# Designing a minibinder against the small subunit of Thermoproteus molybdopterin converting factor

The target is the small subunit of molybdopterin converting factor from Thermoproteus, or possibly one domain of it.

Target sequence: MRVKVRIMAPLYFGLDSVDQIRLELELPEGSTVEDVIDKIDSLYKGFKNKIIKNNKIIDMHDILVNGRSIDFLEGLKTKIKDNDLIIIVSPFGG

Starting binder: HKSEEIKKAIRHARRLFKLLAKWAYRIGYVLENSGGSEEVEDNIEIYEQLKNAAEDYYAKIKKLQ

Backbone model:
């Protein structure tokens, strides 16, 4: 299945300076938000360590699935669907 | 405790509303430079999702107070 990802404030994650990074990812059916983060980390090594610690989202970060924070869903275990839009938010610029 | 949960929700909501302001400005800028292209529509979609998330946190804050 394919999902769209938008990474806000990429400088915070050690990526090139742009307003956002736009990705389209191929993932197996039944993949979760954590699987999305792992896929991004495979493309941008070190990404996961900046957003996840002790199997939890680091404070003041957020991950939105179709406009809904995983805080209101199943956290990192939230299942994603084909054509979902995932927005990754950092505390950068605060 | 409920007080700490309210504080965290407020910080999340505040950050999301700050991003909304930034993206509203960006939509106007992109529109002026590209004339209503697919790029404008992509930025509007991002804005709408940020807005929905901010509203969810605001609703949570009101329930916890």
């Amino acid at each position: 299945m394919r999902v769209k990802v938008r990474i806000m404030a990429p400088l915070y994650f050690g990526l090139d300076s742009v307003d956002q990074i736009r990705l389209e990812l191929e993932l197996p059916e039944g993949s979760t938000v954590e699987d999305v983060i792992d896929k991004i980390d495979s493309l941008y090594k070190g990404f996961k360590n900046k957003i996840i610690k002790n199997n939890k989202i680091i404070d003041m970060h957020d991950i939105l699935v179709n406009g809904r924070s995983i805080d209101f869903l199943e956290g990192l275990k939230t299942k994603i669907k084909d054509n979902d839009l995932i927005i990754i938010v950092s505390p950068f610029g605060g | 405790h409920k007080s700490e949960e309210i504080k965290k929700a407020i910080r999340h909501a505040r950050r999301l509303f700050k991003l909304l302001a930034k993206w509203a400005y960006r939509i106007g800028y992109v529109l002026e430079n590209s004339g209503g292209s697919e790029e404008v529509e992509d930025n509007i979609e991002i804005y709408e999702q940020l807005k929905n998330a901010a509203e969810d946190y605001y609703a949570k804050i009101k329930k916890l107070q």

All structures and effects described here are computed, and none rests on a binding measurement.

Variant 1. I46→V shortens a residue in the binder's second helix that rests against target R6. The way I see it, this is a non-event for predicted binding, and I46 stays. Valine only grazes target R6, M8, L85 and I87, so the extra carbon of isoleucine seems to contribute little.

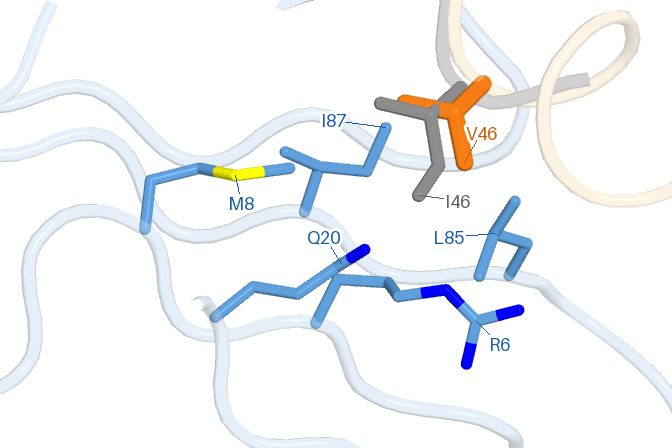
I46→V beside target R6, M8, L85 and I87, with the old side chain gray, the new one orange and target residues blue. Throughout, dashed lines are the polar contacts of just the one model drawn; only those that persist from model to model count as bonds in the text.

Variant 2. R15→E and A53→Q come together. R15, in the first helix, hydrogen-bonds to the backbone of target M60 and lies against M60, V89 and P91. A53, in the second, touches target L64 and shares a backbone hydrogen bond with G67. Carrying both, the binder is predicted to interact far more weakly than the best design so far, and both are dropped. No reliable bound arrangement emerges. Glutamate may be repelled by nearby target D62, or glutamine may not fit where the backbones meet, but the pair cannot be separated.

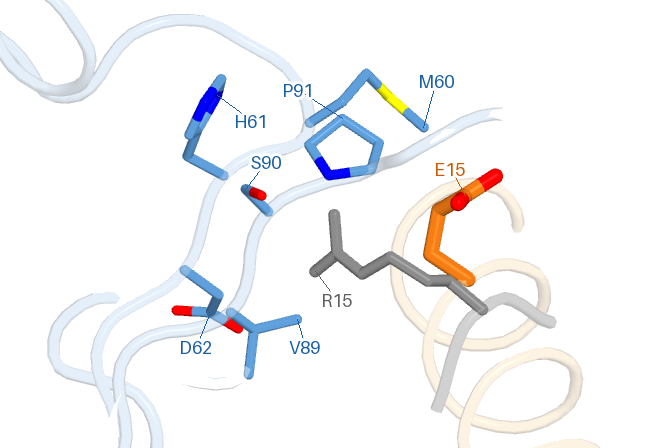
R15→E with target M60, D62, V89 and P91.

Variant 3. N52→H replaces a second-helix residue that leans on target G67. The thing to know about this substitution is that it leaves the predicted interaction about where it was, so it is not adopted. Histidine makes the same contact, which suggests there is room for a ring but nothing to gain from it.

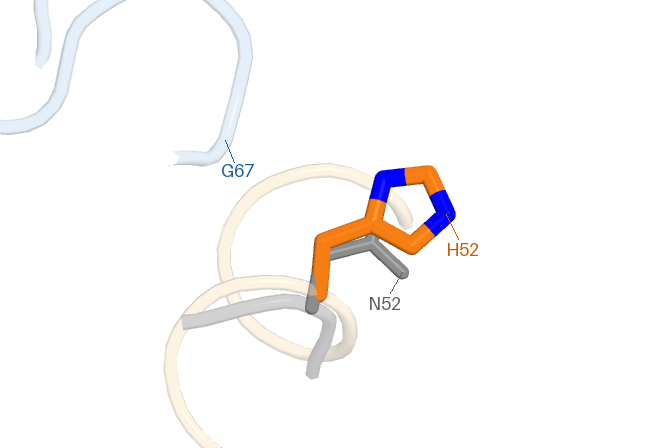
N52→H next to target G67.

Variant 4. K18→R changes a first-helix residue with no lasting target contact, and N52→S shrinks the residue against target G67. I read the pair as a gain for predicted binding, and both are carried forward. R18 also makes no consistent contact here, while S52 keeps touching G67 and adds a hydrogen bond to its backbone. A short hydroxyl side chain suits a close approach to glycine and is the likelier cause, though it is never tested alone.

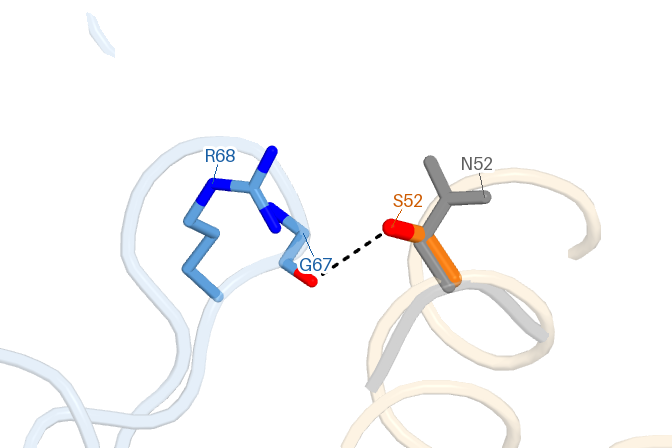
N52→S with target G67 and R68.

Variant 5. K22→F replaces a first-helix lysine that hydrogen-bonds to the backbone of G94, the target's last residue. With it, the modelled interaction is weaker than that of the best design so far, and K22 stays. Phenylalanine finds no stable partner, and binder R15 loses touch with target G93. The target's glycine tail probably favors a flexible hydrogen-bond donor and offers little surface for a ring.

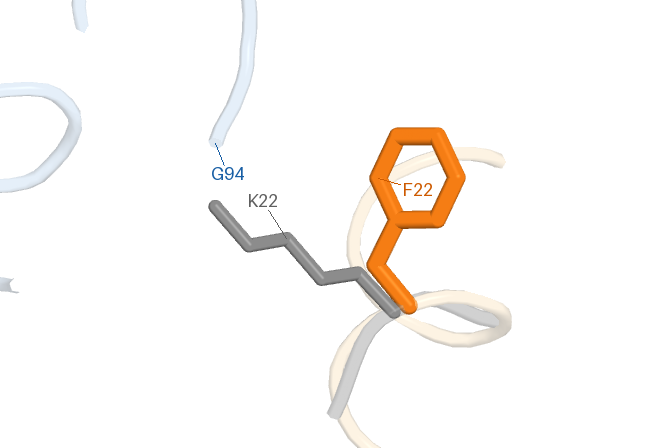
K22→F near target G94.

Variant 6. D56→M alters a second-helix residue that forms a salt bridge with target R68 and touches F72. The main point about this substitution is that it greatly weakens the predicted interaction, and it is discarded. The binder has no dependable placement on the target. Losing the negative charge beside R68 is a plausible cause, as is crowding by the longer side chain.

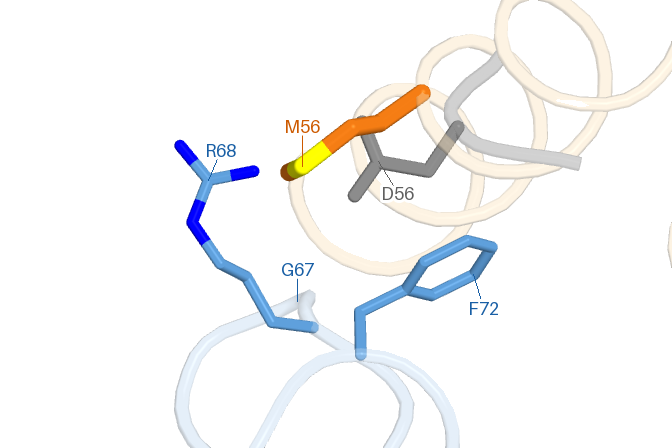
D56→M, laid onto the earlier design's pose, with target G67, R68 and F72.

Variant 7. S3→E changes a residue near the start of the first helix that has no regular contact with the target. As I see it, this makes no real difference to predicted binding, and S3 stays. Glutamate is also out of reach of the target, which probably explains the indifference. Binder L19 loses its contact with target V89 at no evident cost.

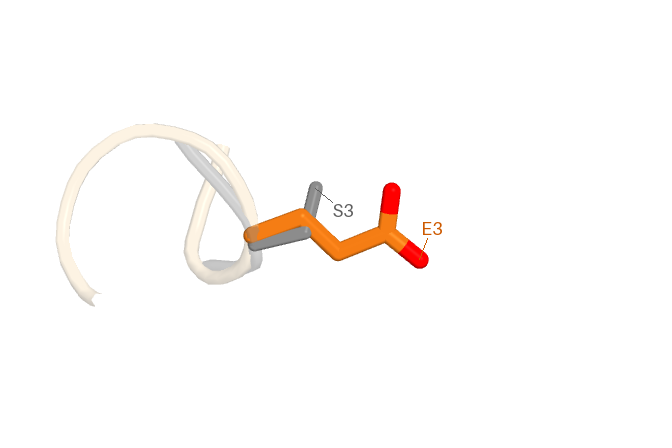
S3→E, with no target residue close enough to be drawn.

Variant 8. L19→T replaces a first-helix leucine that, in the best design so far, lies against target V89 and G93. Carrying threonine, the binder is expected to interact more weakly, so L19 is retained. T19 merely brushes target M8. A short, partly polar side chain probably cannot cover this nonpolar surface as leucine does.

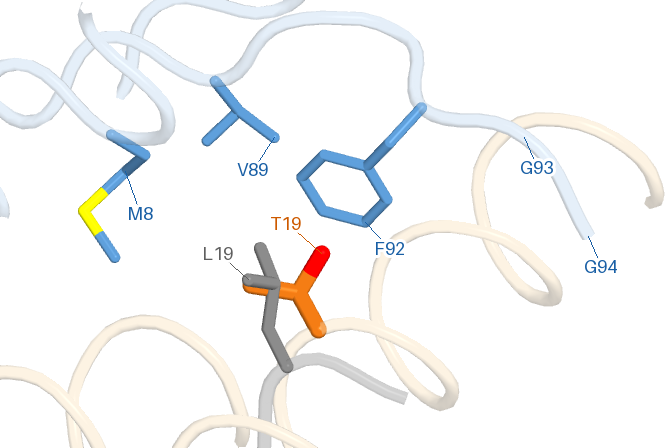
L19→T with target M8, V89 and G93.

Variant 9. R15→V removes an arginine that now hydrogen-bonds to the backbones of target M60 and S90, forms a salt bridge with D62, and touches V89, P91 and G93. What matters about this substitution is that it strengthens the predicted interaction, and it is carried forward. Valine sits against target M60 and P91. Elsewhere on the binder, H12 gains a hydrogen bond to the M60 backbone and L16 reaches V89, while L19 loses G93. A compact nonpolar residue may let the helix settle better and avoid the cost of burying a charge. Simply losing arginine is therefore unlikely to explain variant 2.

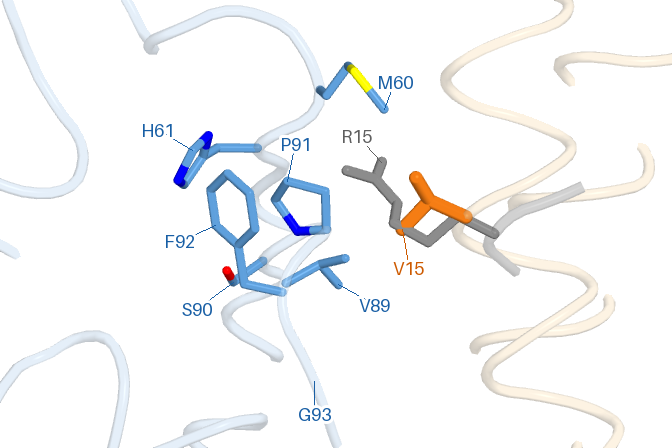
R15→V with target M60, V89, S90, P91 and G93.

Variant 10. Y57→I replaces a second-helix tyrosine that hydrogen-bonds to target D62, S69 and D71 and lies against S69, D71 and F72. To my eye this is a large loss for predicted binding, and Y57 stays. Isoleucine holds no persistent contact. Binder H12 also loses its hydrogen bond and packing with target M60, and S52 its hydrogen bond to G67. Tyrosine's long ring and hydroxyl appear to anchor both helices through this polar patch.

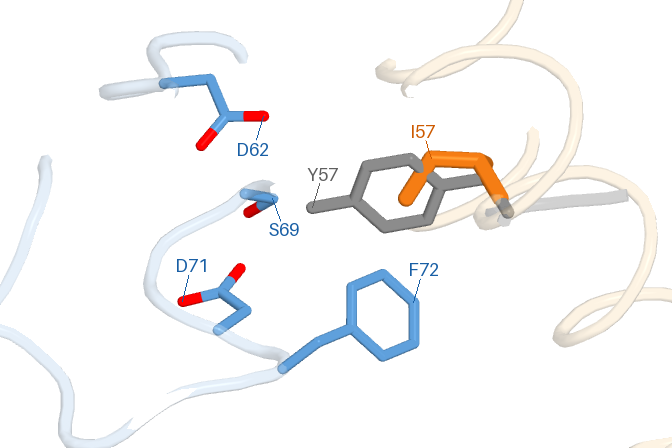
Y57→I with target D62, S69, D71 and F72.

Variant 11. D42→Q and A53→L both fall in the second helix. D42 forms salt bridges with target R6 and R22, and A53 meets target L64 and the G67 backbone. With both, the computed interaction is far weaker than that of the best design so far, and neither is kept. No trustworthy complex forms. Neutralizing the partner of the arginines could be responsible, as could bulk at position 53. Both variants that enlarge A53 fare very badly, which hints at a tight fit, but each includes another substitution.

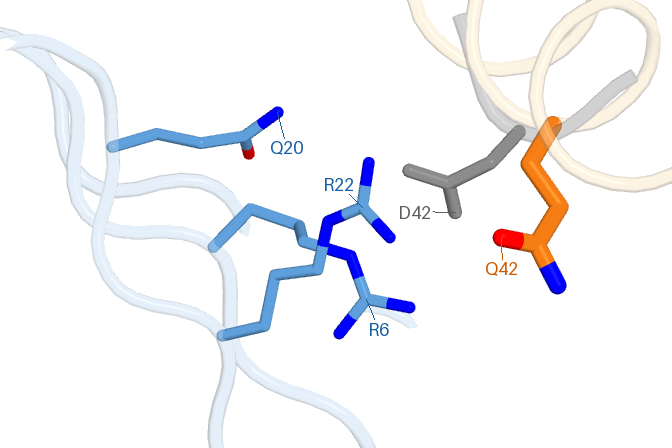
D42→Q, laid onto the earlier design's pose, with target R6, Q20 and R22.

Variant 12. W23→H shrinks a first-helix ring that rests on target M8. Q49→K replaces a second-helix amide that touches target N66, G67 and L85 and hydrogen-bonds to the G67 backbone. The thing to know about this pair is that it sharply weakens the predicted interaction, and it is set aside. The binder's position becomes too uncertain to read contacts. Histidine may cover M8 poorly, or lysine may put a charge in a close-fitting, uncharged site. Either or both could account for the loss.

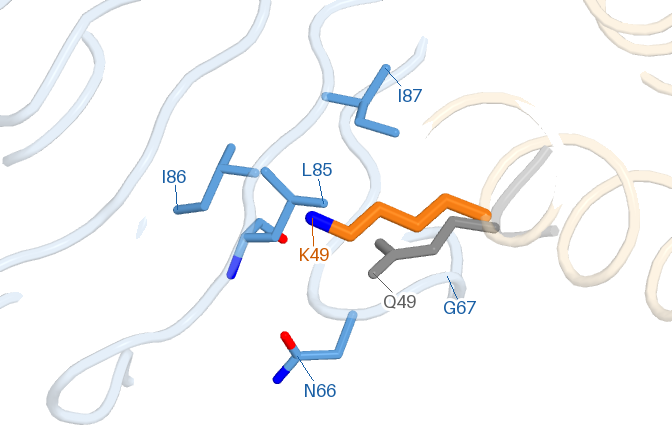
Q49→K, laid onto the earlier design's pose, with target N66, G67, L85 and I87.

Variant 13. R11→K swaps a first-helix arginine that forms a salt bridge with target D59 and touches M60. I take this to be neutral for predicted binding, and R11 stays. Lysine keeps the M60 contact, but the salt bridge disappears, as does the hydrogen bond from binder H12 to the M60 backbone. Neither seems essential, at least while a positive charge remains here.

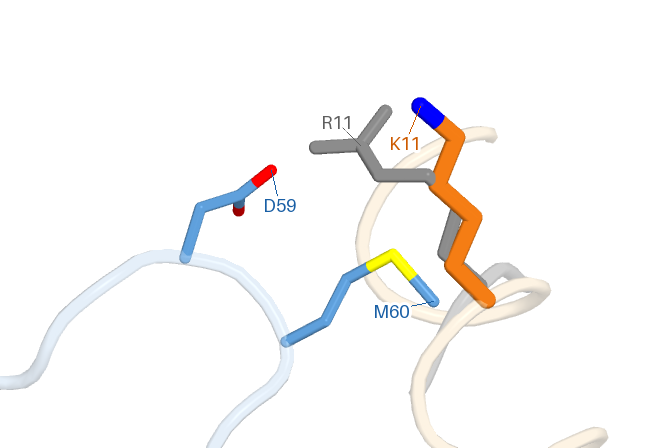
R11→K with target D59 and M60.

Variant 14. R26→D reverses the charge of a first-helix residue that touches target D19 and forms a salt bridge with it, while also lying near the like charge of target R22. Carrying aspartate, the binder has a weaker predicted interaction than the best design so far, so R26 remains. D26 does not engage the target, although binder Q49 picks up target I87. The attraction to D19 apparently outweighs any repulsion from R22, and aspartate may itself be repelled by D19.

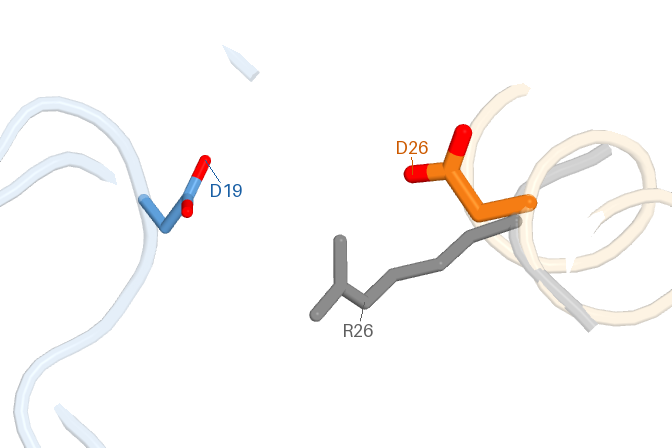
R26→D near target D19.

Variant 15. R11→M and R18→I make two first-helix arginines nonpolar. R11 pairs with target D59 and touches M60, while R18 only skims target P91. The upshot is that they weaken the predicted interaction, and both are dropped. M11 still touches M60, I18 makes no lasting contact, and binder H12 loses its hydrogen bond to M60. Position 11 undergoes the same contact changes harmlessly in variant 13, so those do not explain the loss. Removing the positive charge near D59, changing R18, or both may be the cause.

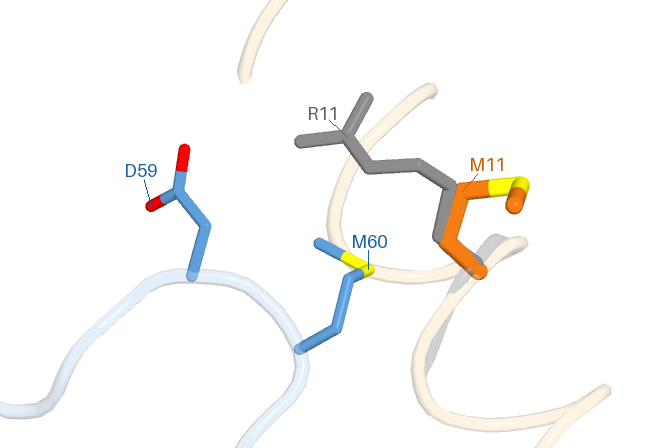
R11→M with target D59 and M60.

Variant 16. Q49→N shortens the amide that touches target N66, G67 and L85 and hydrogen-bonds to the G67 backbone. The way I see it, this is a gain for predicted binding, and it is kept. Asparagine preserves the hydrogen bond and the contacts with N66 and G67, and trades L85 for I87. Binder E45 also gains a salt bridge with target K4. The shorter side chain probably fits this site more snugly while offering the same chemistry.

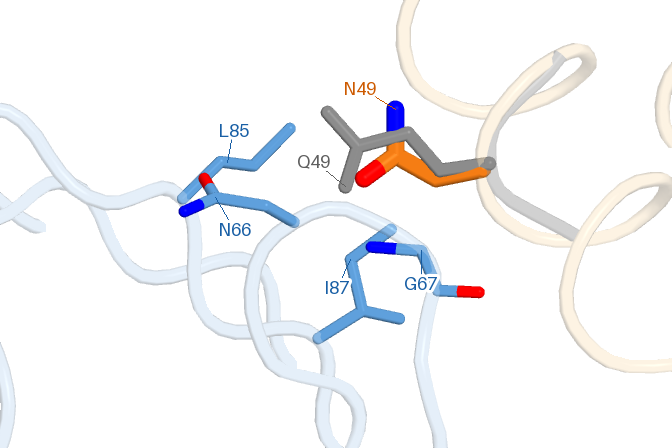
Q49→N with target N66, G67, L85 and I87.

The best design overall is variant 16, which carries R15→V, K18→R, Q49→N and N52→S. Its predicted binding is far better than that of the starting binder, and its interface is modelled with confidence.

Final binder: HKSEEIKKAIRHARVLFRLLAKWAYRIGYVLENSGGSEEVEDNIEIYENLKSAAEDYYAKIKKLQ

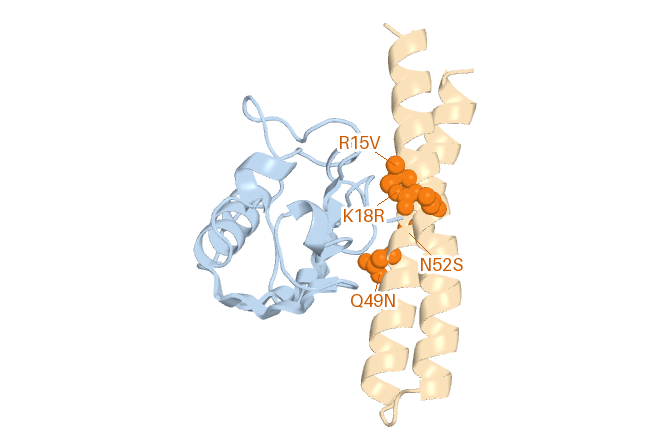
The final complex, with the target pale blue, the binder pale orange and the side chains that differ from the start as orange spheres.

On the second helix, the predictions favor tyrosine at 57, facing target D62, S69 and D71, and aspartate at 56, beside target R68 and F72. These positions show the largest losses from single substitutions, although D56 retains only its F72 contact in the final model. Around target G67, the predictions favor short side chains: asparagine at 49 and, with less direct evidence, serine at 52 and alanine at 53. An acid at 42, facing target R6 and R22, is worth keeping, though it is never changed alone.

On the first helix, the predictions favor nonpolar residues against target M60, V89 and P91, with compact valine at 15 and the longer leucine at 19. They also favor lysine at 22 for the target's glycine tail and arginine at 26 for target D19. Arginine or lysine serves at 11, while the support for R18 and W23 comes only from paired substitutions. Positions 3 and 46 tolerate the changes tried.

The predictions argue against replacing binder K22, D56 or Y57 with nonpolar residues, putting threonine at 19, or placing an acid at 26. More tentatively, they discourage bulk at 53, an acid at 15 and lysine at 49.